Scientist: Let's start with the surface the binder covers. The target is an outer membrane beta-barrel domain from Alistipes, and the binder lies mainly along one exposed strand near the end of its chain, close to a short helix at its start. The target sequence: MKKIIIVLLAAAASFTAADKASAQEKGLWIGGKLGYWHDKTEGVKTDSFSIAPEAGYDFNKRWSVGVALGYEYLKVKDGGSANVFTASPYARYKYYNKGILSLFLDGGVGFACCDHEGFQAGITPGLSVKINEHFSFLTQVGFLGYRKDYFNGGSGEAFGLKLSSSDLKFGFYYKF

Scientist: The binder is a 71-residue minibinder, and the starting sequence is the first working design: DDEEEEFFRKAKEMLEYALDYLSKNPNADFDIELIFKKDDDGNLYADLFLELYDDDGDEEFFFYFYYKFKN

Computed backbone of the complex, before any changes:
Amino acid sequence: MKKIIIVLLAAAASFTAADKASAQEKGLWIGGKLGYWHDKTEGVKTDSFSIAPEAGYDFNKRWSVGVALGYEYLKVKDGGSANVFTASPYARYKYYNKGILSLFLDGGVGFACCDHEGFQAGITPGLSVKINEHFSFLTQVGFLGYRKDYFNGGSGEAFGLKLSSSDLKFGFYYKF
Amino acid sequence: DDEEEEFFRKAKEMLEYALDYLSKNPNADFDIELIFKKDDDGNLYADLFLELYDDDGDEEFFFYFYYKFKN
Repeated sequence: MKKIIIVLLAAAASFTAADKASAQEKGLWIGGKLGYWHDKTEGVKTDSFSIAPEAGYDFNKRWSVGVALGYEYLKVKDGGSANVFTASPYARYKYYNKGILSLFLDGGVGFACCDHEGFQAGITPGLSVKINEHFSFLTQVGFLGYRKDYFNGGSGEAFGLKLSSSDLKFGFYYKF
Repeated sequence: DDEEEEFFRKAKEMLEYALDYLSKNPNADFDIELIFKKDDDGNLYADLFLELYDDDGDEEFFFYFYYKFKN
């Protein structure tokens, strides 16, 4: 349950011997993020699954742009379910780059439909680890910004900070 | 305003407690929220929310504080 995310991170980190990854500053990349959460709060069981294919471009070691097309399925045991599609263009600022590790902030907007229509604009922190000259592993969590009817943020307008382990996402990226 | 200062003091204390707990329990699940909203009348309010879990996934700590900003 809560440890499977750590196991996936460890497995990814140990998959390849650390090559001296050449810092290829420019380049197109493709990939995706996955998220899964099972929660049991006060007898209510909830499962969520997310997948988000992504593509983007690194301009230099500091700046990238990208777009994610996401799908999230949320099911409440003995209750309803929801299917949410998202489109999220963003800019990525990599404020720390040392060796295989990069720390970054993604800033952008997100649009959600169809069971839940909503909008968000804000910042999400993350980190990436270069596995070799082409593959990278990435994790992101948290949100600071504005949401209107965005499915994870409830109904109405809201602004603020949310950091929840249930929103952890893990990704793999291939840079050409 | 004393009530507004109390809100920000509680927010700071909540964040400090959560960070300290997670530094000692790095695998623990968490939910940390500081959210500003408007009610139906257009008044601004804020929710402080913290939930921390133990190694078994059971709730270890819960905190909630509501503050409605005055005119």

Colleague: Binder residues 30 to 36 form a strand that pairs with the target's strand. The backbones of Phe30, Ile32, Leu34 and Phe36 bond to those of target Ser165, Leu163, Leu161 and Phe159. Between them, Asp31, Glu33 and Ile35 touch target Ser164, Lys162 and Gly160, and Lys37 touches Ala158. Just before the strand, Asn27 sits on target Lys3 and Asp29 on target Trp37.

Scientist: How solid is all this?

Colleague: The structures are computed, and every effect on binding we discuss comes from a structure prediction model, not from a laboratory test.

Scientist: Step 1 is Ile32Met. The binder's Ile32, in the middle of the strand, pairs through its backbone with target Leu163. What's the predicted verdict on binding?

Colleague: Unfavorable: much weaker predicted binding, so Ile32 stays. The model no longer settles on a pose for Met32, so there are no new contacts to read. Both side chains are nonpolar, so polarity can't be the reason, and the contacts don't supply another.

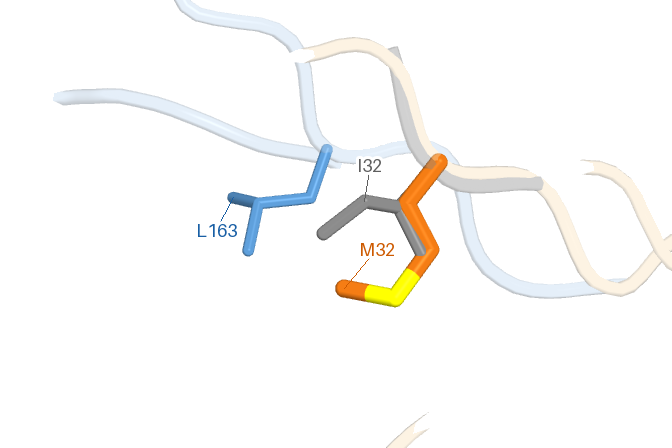
Close-up of Ile32Met, with the old side chain in gray, the new one in orange and target Leu163 in blue. Each close-up shows one of several predicted models, with close polar atoms joined by dashes; the text counts only contacts that most of the models share.

Scientist: Step 2 is Asp55Ile, in a binder loop. Asp55 has no lasting contact with the target. Is the variant a predicted improvement or a regression?

Colleague: Neither; it is predicted to perform on par, and the working design keeps Asp55. Ile55 doesn't make a lasting contact either, which probably explains why trading a charge for a greasy side chain matters so little here.

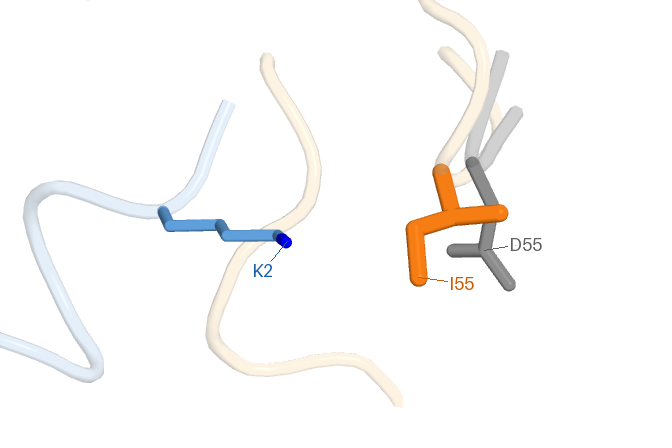
Close-up of Asp55Ile, with target Lys2 drawn.

Scientist: Step 3 goes back to position 32 with Ile32Gln. The old residue is the same Ile32, backbone-paired with target Leu163. Is the swap enhancing, neutral or detrimental to predicted affinity?

Colleague: Detrimental, by a large margin in the prediction, so Ile32 remains. Here too the pose is lost. A polar side chain is probably a poor neighbor for target leucines, though Met32 shows that being nonpolar isn't enough at this position.

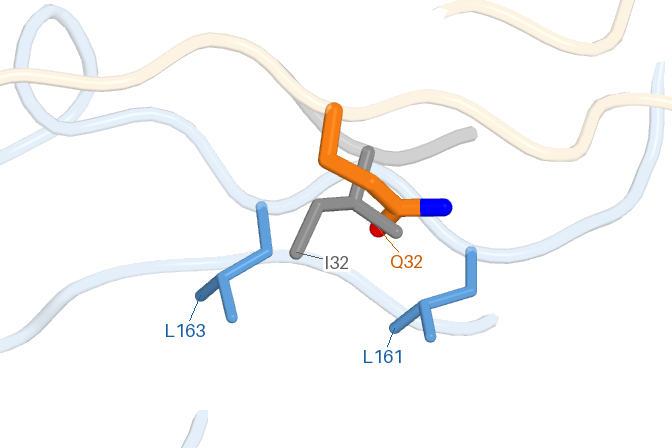
Close-up of Ile32Gln, with target Leu161 and Leu163 drawn.

Scientist: Step 4 is Asp55Ala, which trims that loop residue to a small side chain. Asp55 still touches nothing lasting on the target. What's the predicted binding verdict?

Colleague: Indifferent: no real change is predicted, and Asp55 stays. Ala55 has no lasting target contact. Charged, greasy or small, the side chain here seems to lie outside the interface.

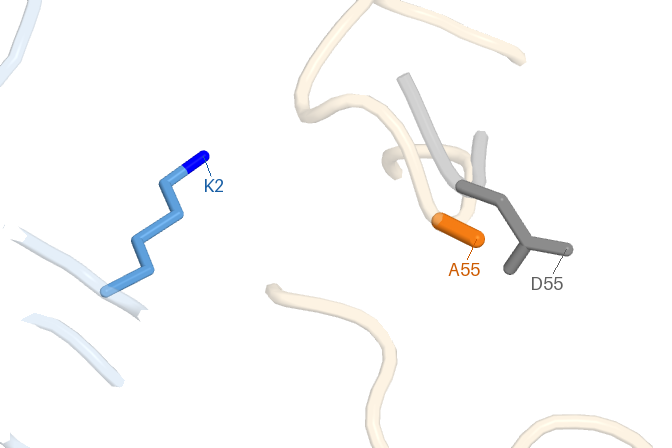
Close-up of Asp55Ala, with target Lys2 drawn.

Scientist: Step 5 is Phe30Leu, at the start of the binder's strand. Phe30 rests against target Leu163, Ser164 and Ser165, and its backbone bonds to both serines. Predicted improvement or regression?

Colleague: A regression, and a large one in the prediction; Phe30 stays. With Leu30 the model finds no pose it can trust. Leucine is greasy too, but smaller and without a ring, so the likely loss is the broad aromatic face.

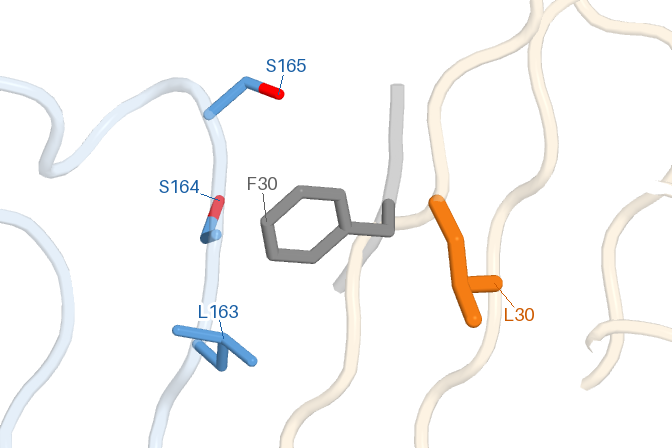
Close-up of Phe30Leu, with target Leu163, Ser164 and Ser165 drawn.

Scientist: Step 6 is Asn27Leu, in the loop before the strand. Asn27 sits against target Lys3. How would you classify its effect on predicted affinity?

Colleague: Enhancing: binding is predicted to be plainly better, so Leu27 joins the working design. Oddly, the Lys3 contact goes and nothing lasting replaces it. The contacts therefore don't explain the gain.

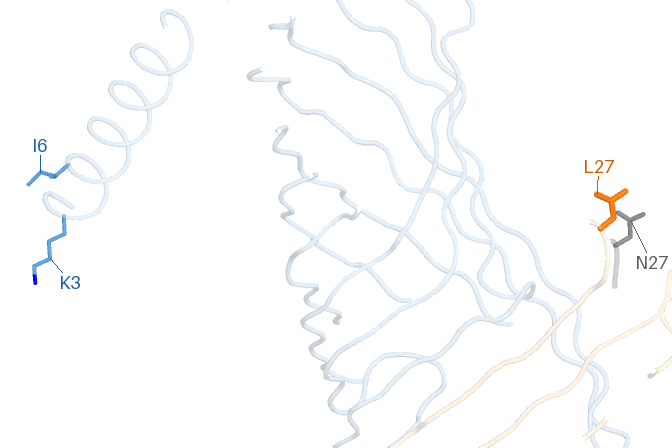
Close-up of Asn27Leu, with target Lys3 and Ile6 drawn.

Scientist: Step 7, on the design with Leu27, is Phe30Tyr. Phe30 still covers target Leu163, Ser164 and Ser165, with its backbone bonded to the two serines. What's the predicted verdict?

Colleague: Indifferent: no real change in predicted binding, and the working design keeps Phe30. Tyr30 reproduces every one of those contacts. Set beside Leu30, this suggests that the aromatic ring matters and that an added hydroxyl is tolerated.

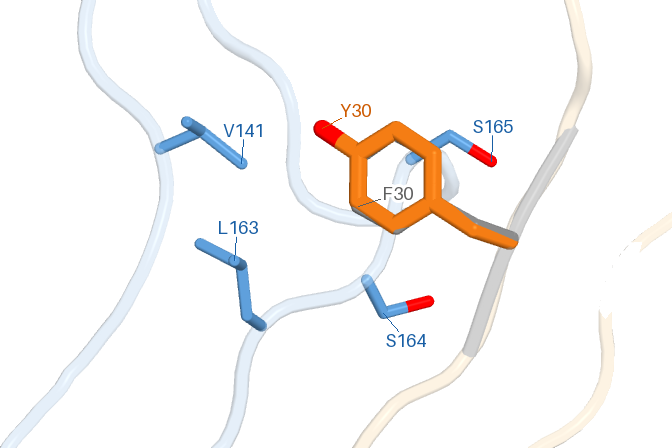
Close-up of Phe30Tyr, the old binder laid onto the new pose, with target Val141, Leu163, Ser164 and Ser165 drawn.

Scientist: Step 8 is Phe36Lys, near the far end of the strand. Phe36 pairs with target Phe159 through its backbone and also lays its side chain against it. Is the variant a predicted improvement or a regression?

Colleague: A regression: binding is predicted to be weaker, so Phe36 stays. Lys36 keeps the backbone pairing but loses the side-chain contact. Elsewhere, Asp31 lets go of target Ser164 and Ile35 of target Gly160, while Lys38 gains a backbone bond to target Glu157. A charged side chain is probably a poor partner for a phenylalanine here.

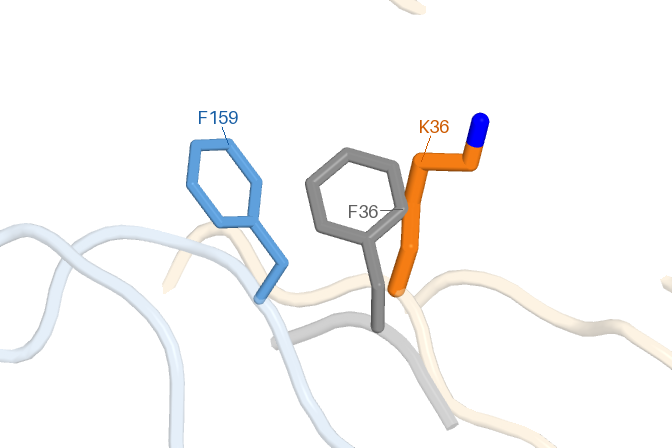
Close-up of Phe36Lys, the old binder laid onto the new pose, with target Phe159 drawn.

Scientist: Step 9 is Leu15Glu, in the binder's first helix. Leu15 has only a marginal contact with target Leu161. Enhancing, neutral or detrimental to predicted affinity?

Colleague: Detrimental, and strongly so in the prediction; Leu15 stays. Glu15 has no lasting target contact, but losing such a faint touch hardly accounts for so large a drop. Perhaps the new charge disturbs the binder's own packing, though the contacts can't show that.

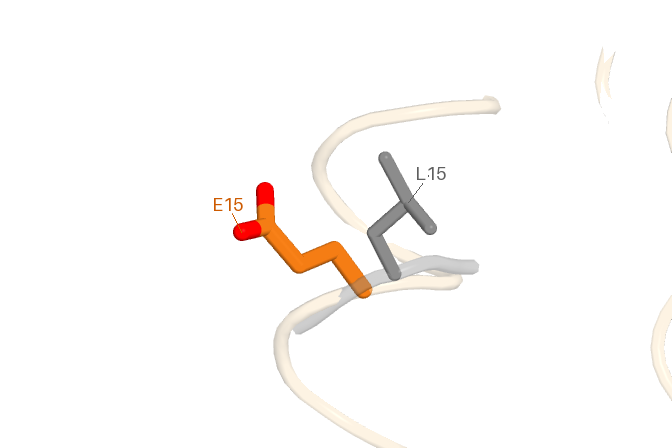
Close-up of Leu15Glu, the old binder laid onto the new pose, with no target residue close enough to be drawn.

Scientist: Step 10 is Phe36Trp, so one aromatic replaces another. Phe36 has its backbone pairing and its side-chain contact with target Phe159. What's the predicted binding verdict?

Colleague: Unfavorable: weaker predicted binding, and Phe36 stays. Trp36 keeps the backbone pairing, yet its side chain no longer rests on Phe159. An aromatic ring alone evidently isn't enough; the bulkier tryptophan may simply fit less well.

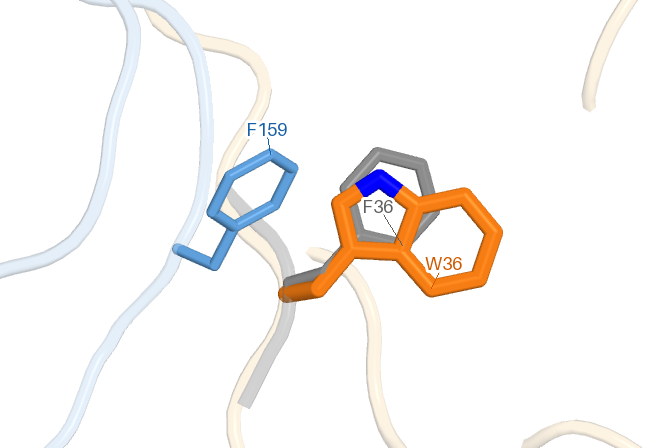
Close-up of Phe36Trp, the old binder laid onto the new pose, with target Phe159 drawn.

Scientist: Step 11 is Phe36Leu, a smaller greasy side chain in place of the one that touches target Phe159. Would you call it a predicted improvement or a regression?

Colleague: A regression: binding is predicted to be weaker, so Phe36 holds its place. As with Trp36, the backbone pairing survives and the side-chain contact doesn't. Leucine is probably too small to replace the ring.

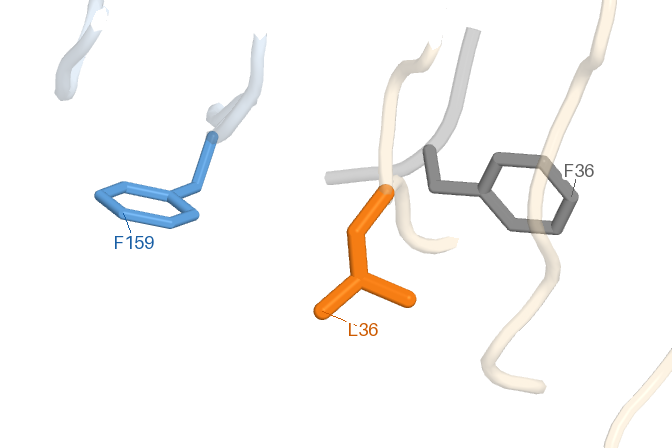
Close-up of Phe36Leu, with target Phe159 drawn.

Scientist: Step 12 is Leu34Asp, at the middle of the strand. Leu34's recorded contact is its backbone pairing with target Leu161. How does the swap classify for predicted affinity?

Colleague: Detrimental, by a wide margin in the prediction, so Leu34 stays. The model can't place Asp34 reliably against the target. A negative charge is likely to be unwelcome in such a greasy stretch.

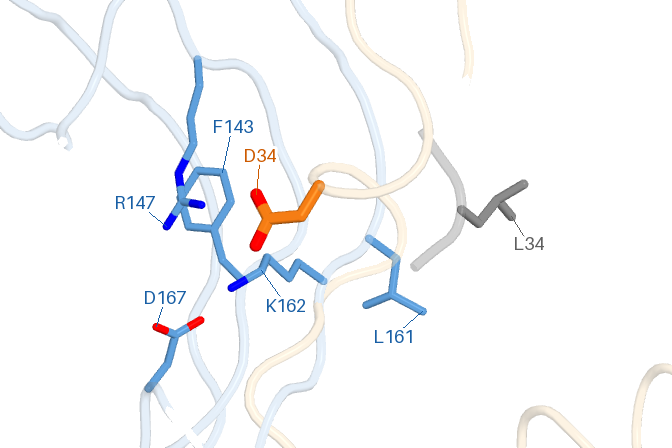
Close-up of Leu34Asp, the variant laid onto the earlier design's pose, with target Phe143, Arg147, Leu161, Lys162 and Asp167 drawn.

Scientist: Step 13 is Tyr64Arg, in the binder's third strand. Tyr64 makes no lasting contact with the target. What's the predicted verdict?

Colleague: Indifferent: no real change is predicted, and the working design keeps Tyr64. Arg64 makes no lasting contact either, so the position probably lies outside the interface.

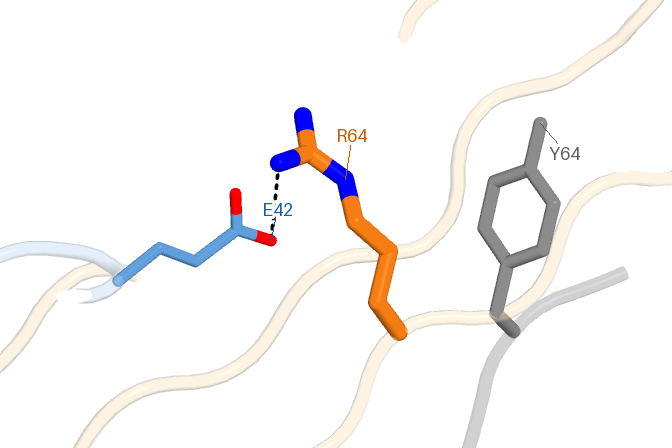
Close-up of Tyr64Arg, with target Glu42 drawn.

Scientist: Step 14 is Phe36Asp, which puts a negative charge where Phe36 now pairs with and rests on target Phe159. Predicted improvement or regression?

Colleague: A regression: predicted binding is weaker, and Phe36 stays. Asp36 holds the backbone pairing but not the side-chain contact, and neighboring Lys37 also loses target Ala158. A small charged group probably can't stand in for an aromatic ring.

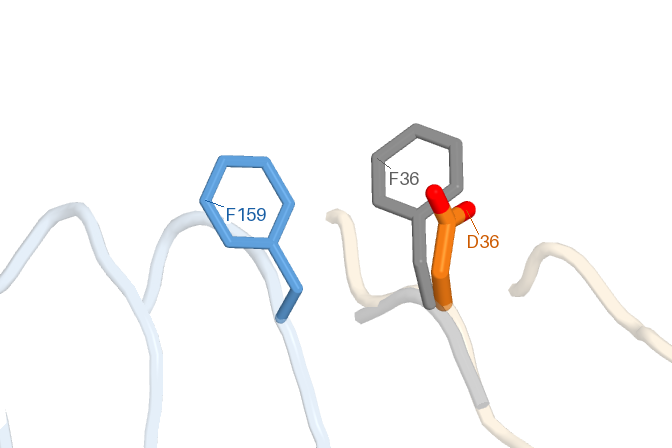
Close-up of Phe36Asp, the old binder laid onto the new pose, with target Phe159 drawn.

Scientist: Step 15 is Ile32Leu. In the working design, Ile32 pairs with target Leu163 through its backbone and also rests its side chain there. Enhancing, neutral or detrimental to predicted affinity?

Colleague: Detrimental: binding is predicted to be worse, though not by the wide margin seen with Met32 or Gln32. Ile32 stays. Leu32 keeps the pairing, but its side chain now sits against target Leu161 instead of Leu163. That shift may be the cost, if only as a guess.

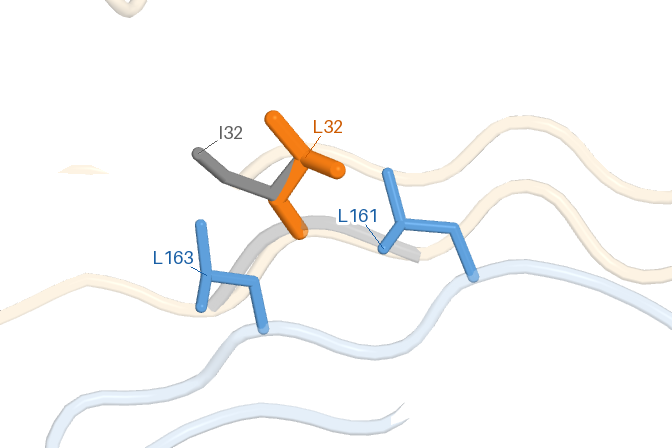
Close-up of Ile32Leu, the old binder laid onto the new pose, with target Leu161 and Leu163 drawn.

Scientist: Step 16 is Ile32Tyr, which brings a large aromatic side chain to the same spot, where Ile32 pairs with and touches target Leu163. What's the predicted binding verdict?

Colleague: Favorable: much stronger predicted binding, so Tyr32 enters the working design. Its side chain rests on target Leu161 and its backbone still pairs with Leu163. Leu32 has the same listed contacts, so moving to Leu161 can't be what costs Leu32 or what helps Tyr32. The larger aromatic ring is the likelier difference.

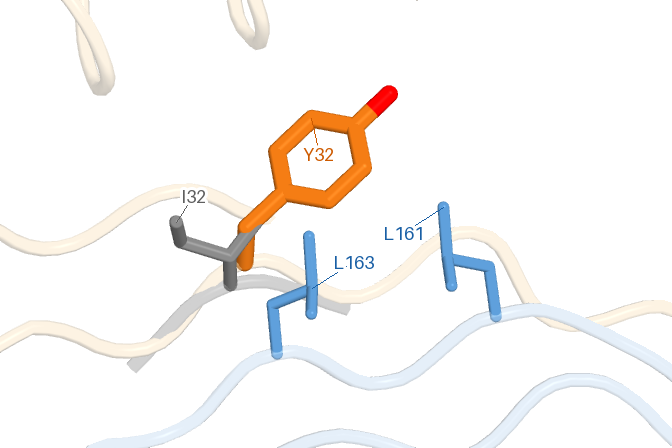
Close-up of Ile32Tyr, the old binder laid onto the new pose, with target Leu161 and Leu163 drawn.

Scientist: Where does that leave the working design?

Colleague: It is the best of the series, predicted to bind far better than the start, and it carries two swaps, Asn27Leu and Ile32Tyr. In its modelled complex Leu27 does touch the target, at Ile6, and Asp29 forms a salt bridge with target Lys2 while still resting on Trp37. The final sequence: DDEEEEFFRKAKEMLEYALDYLSKNPLADFDYELIFKKDDDGNLYADLFLELYDDDGDEEFFFYFYYKFKN

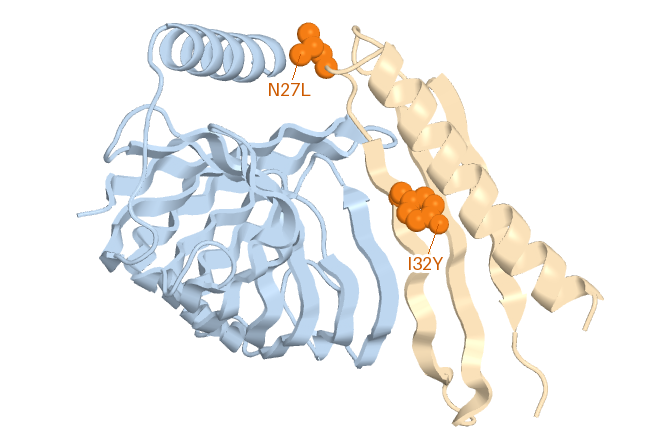
The whole final complex, with the target in pale blue, the binder in pale orange and the side chains that differ from the start as orange spheres.

Scientist: So what does this target want from a binder?

Colleague: The predictions favor a strand that pairs along target residues 159 to 165, with the right side chains on it. Position 30 wants an aromatic: Phe and Tyr are level, and Leu is far worse. Position 32 does best with Tyr; Ile is a workable second, Leu is worse, and Met and Gln are worse still. Position 36 wants Phe itself, since Trp, Leu, Lys and Asp all keep the backbone pairing but lose the touch on target Phe159.

Scientist: And away from those three?

Colleague: Leu is favored over Asn at position 27, for reasons the contacts leave open. Asp29 looks useful beside target Lys2, but no swap tests it. Positions 55 and 64 seem free to vary, at least among the residues tried.

Scientist: What should a designer avoid?

Colleague: Charge at positions 15, 34 and 36, going by the few charged residues tried there. Also avoid assuming that any greasy residue will do: Met32, Leu30 and Leu36 are all predicted to cost binding. Backbone pairing seems necessary but not sufficient, and the shape of each side chain along the strand appears to decide much of the rest.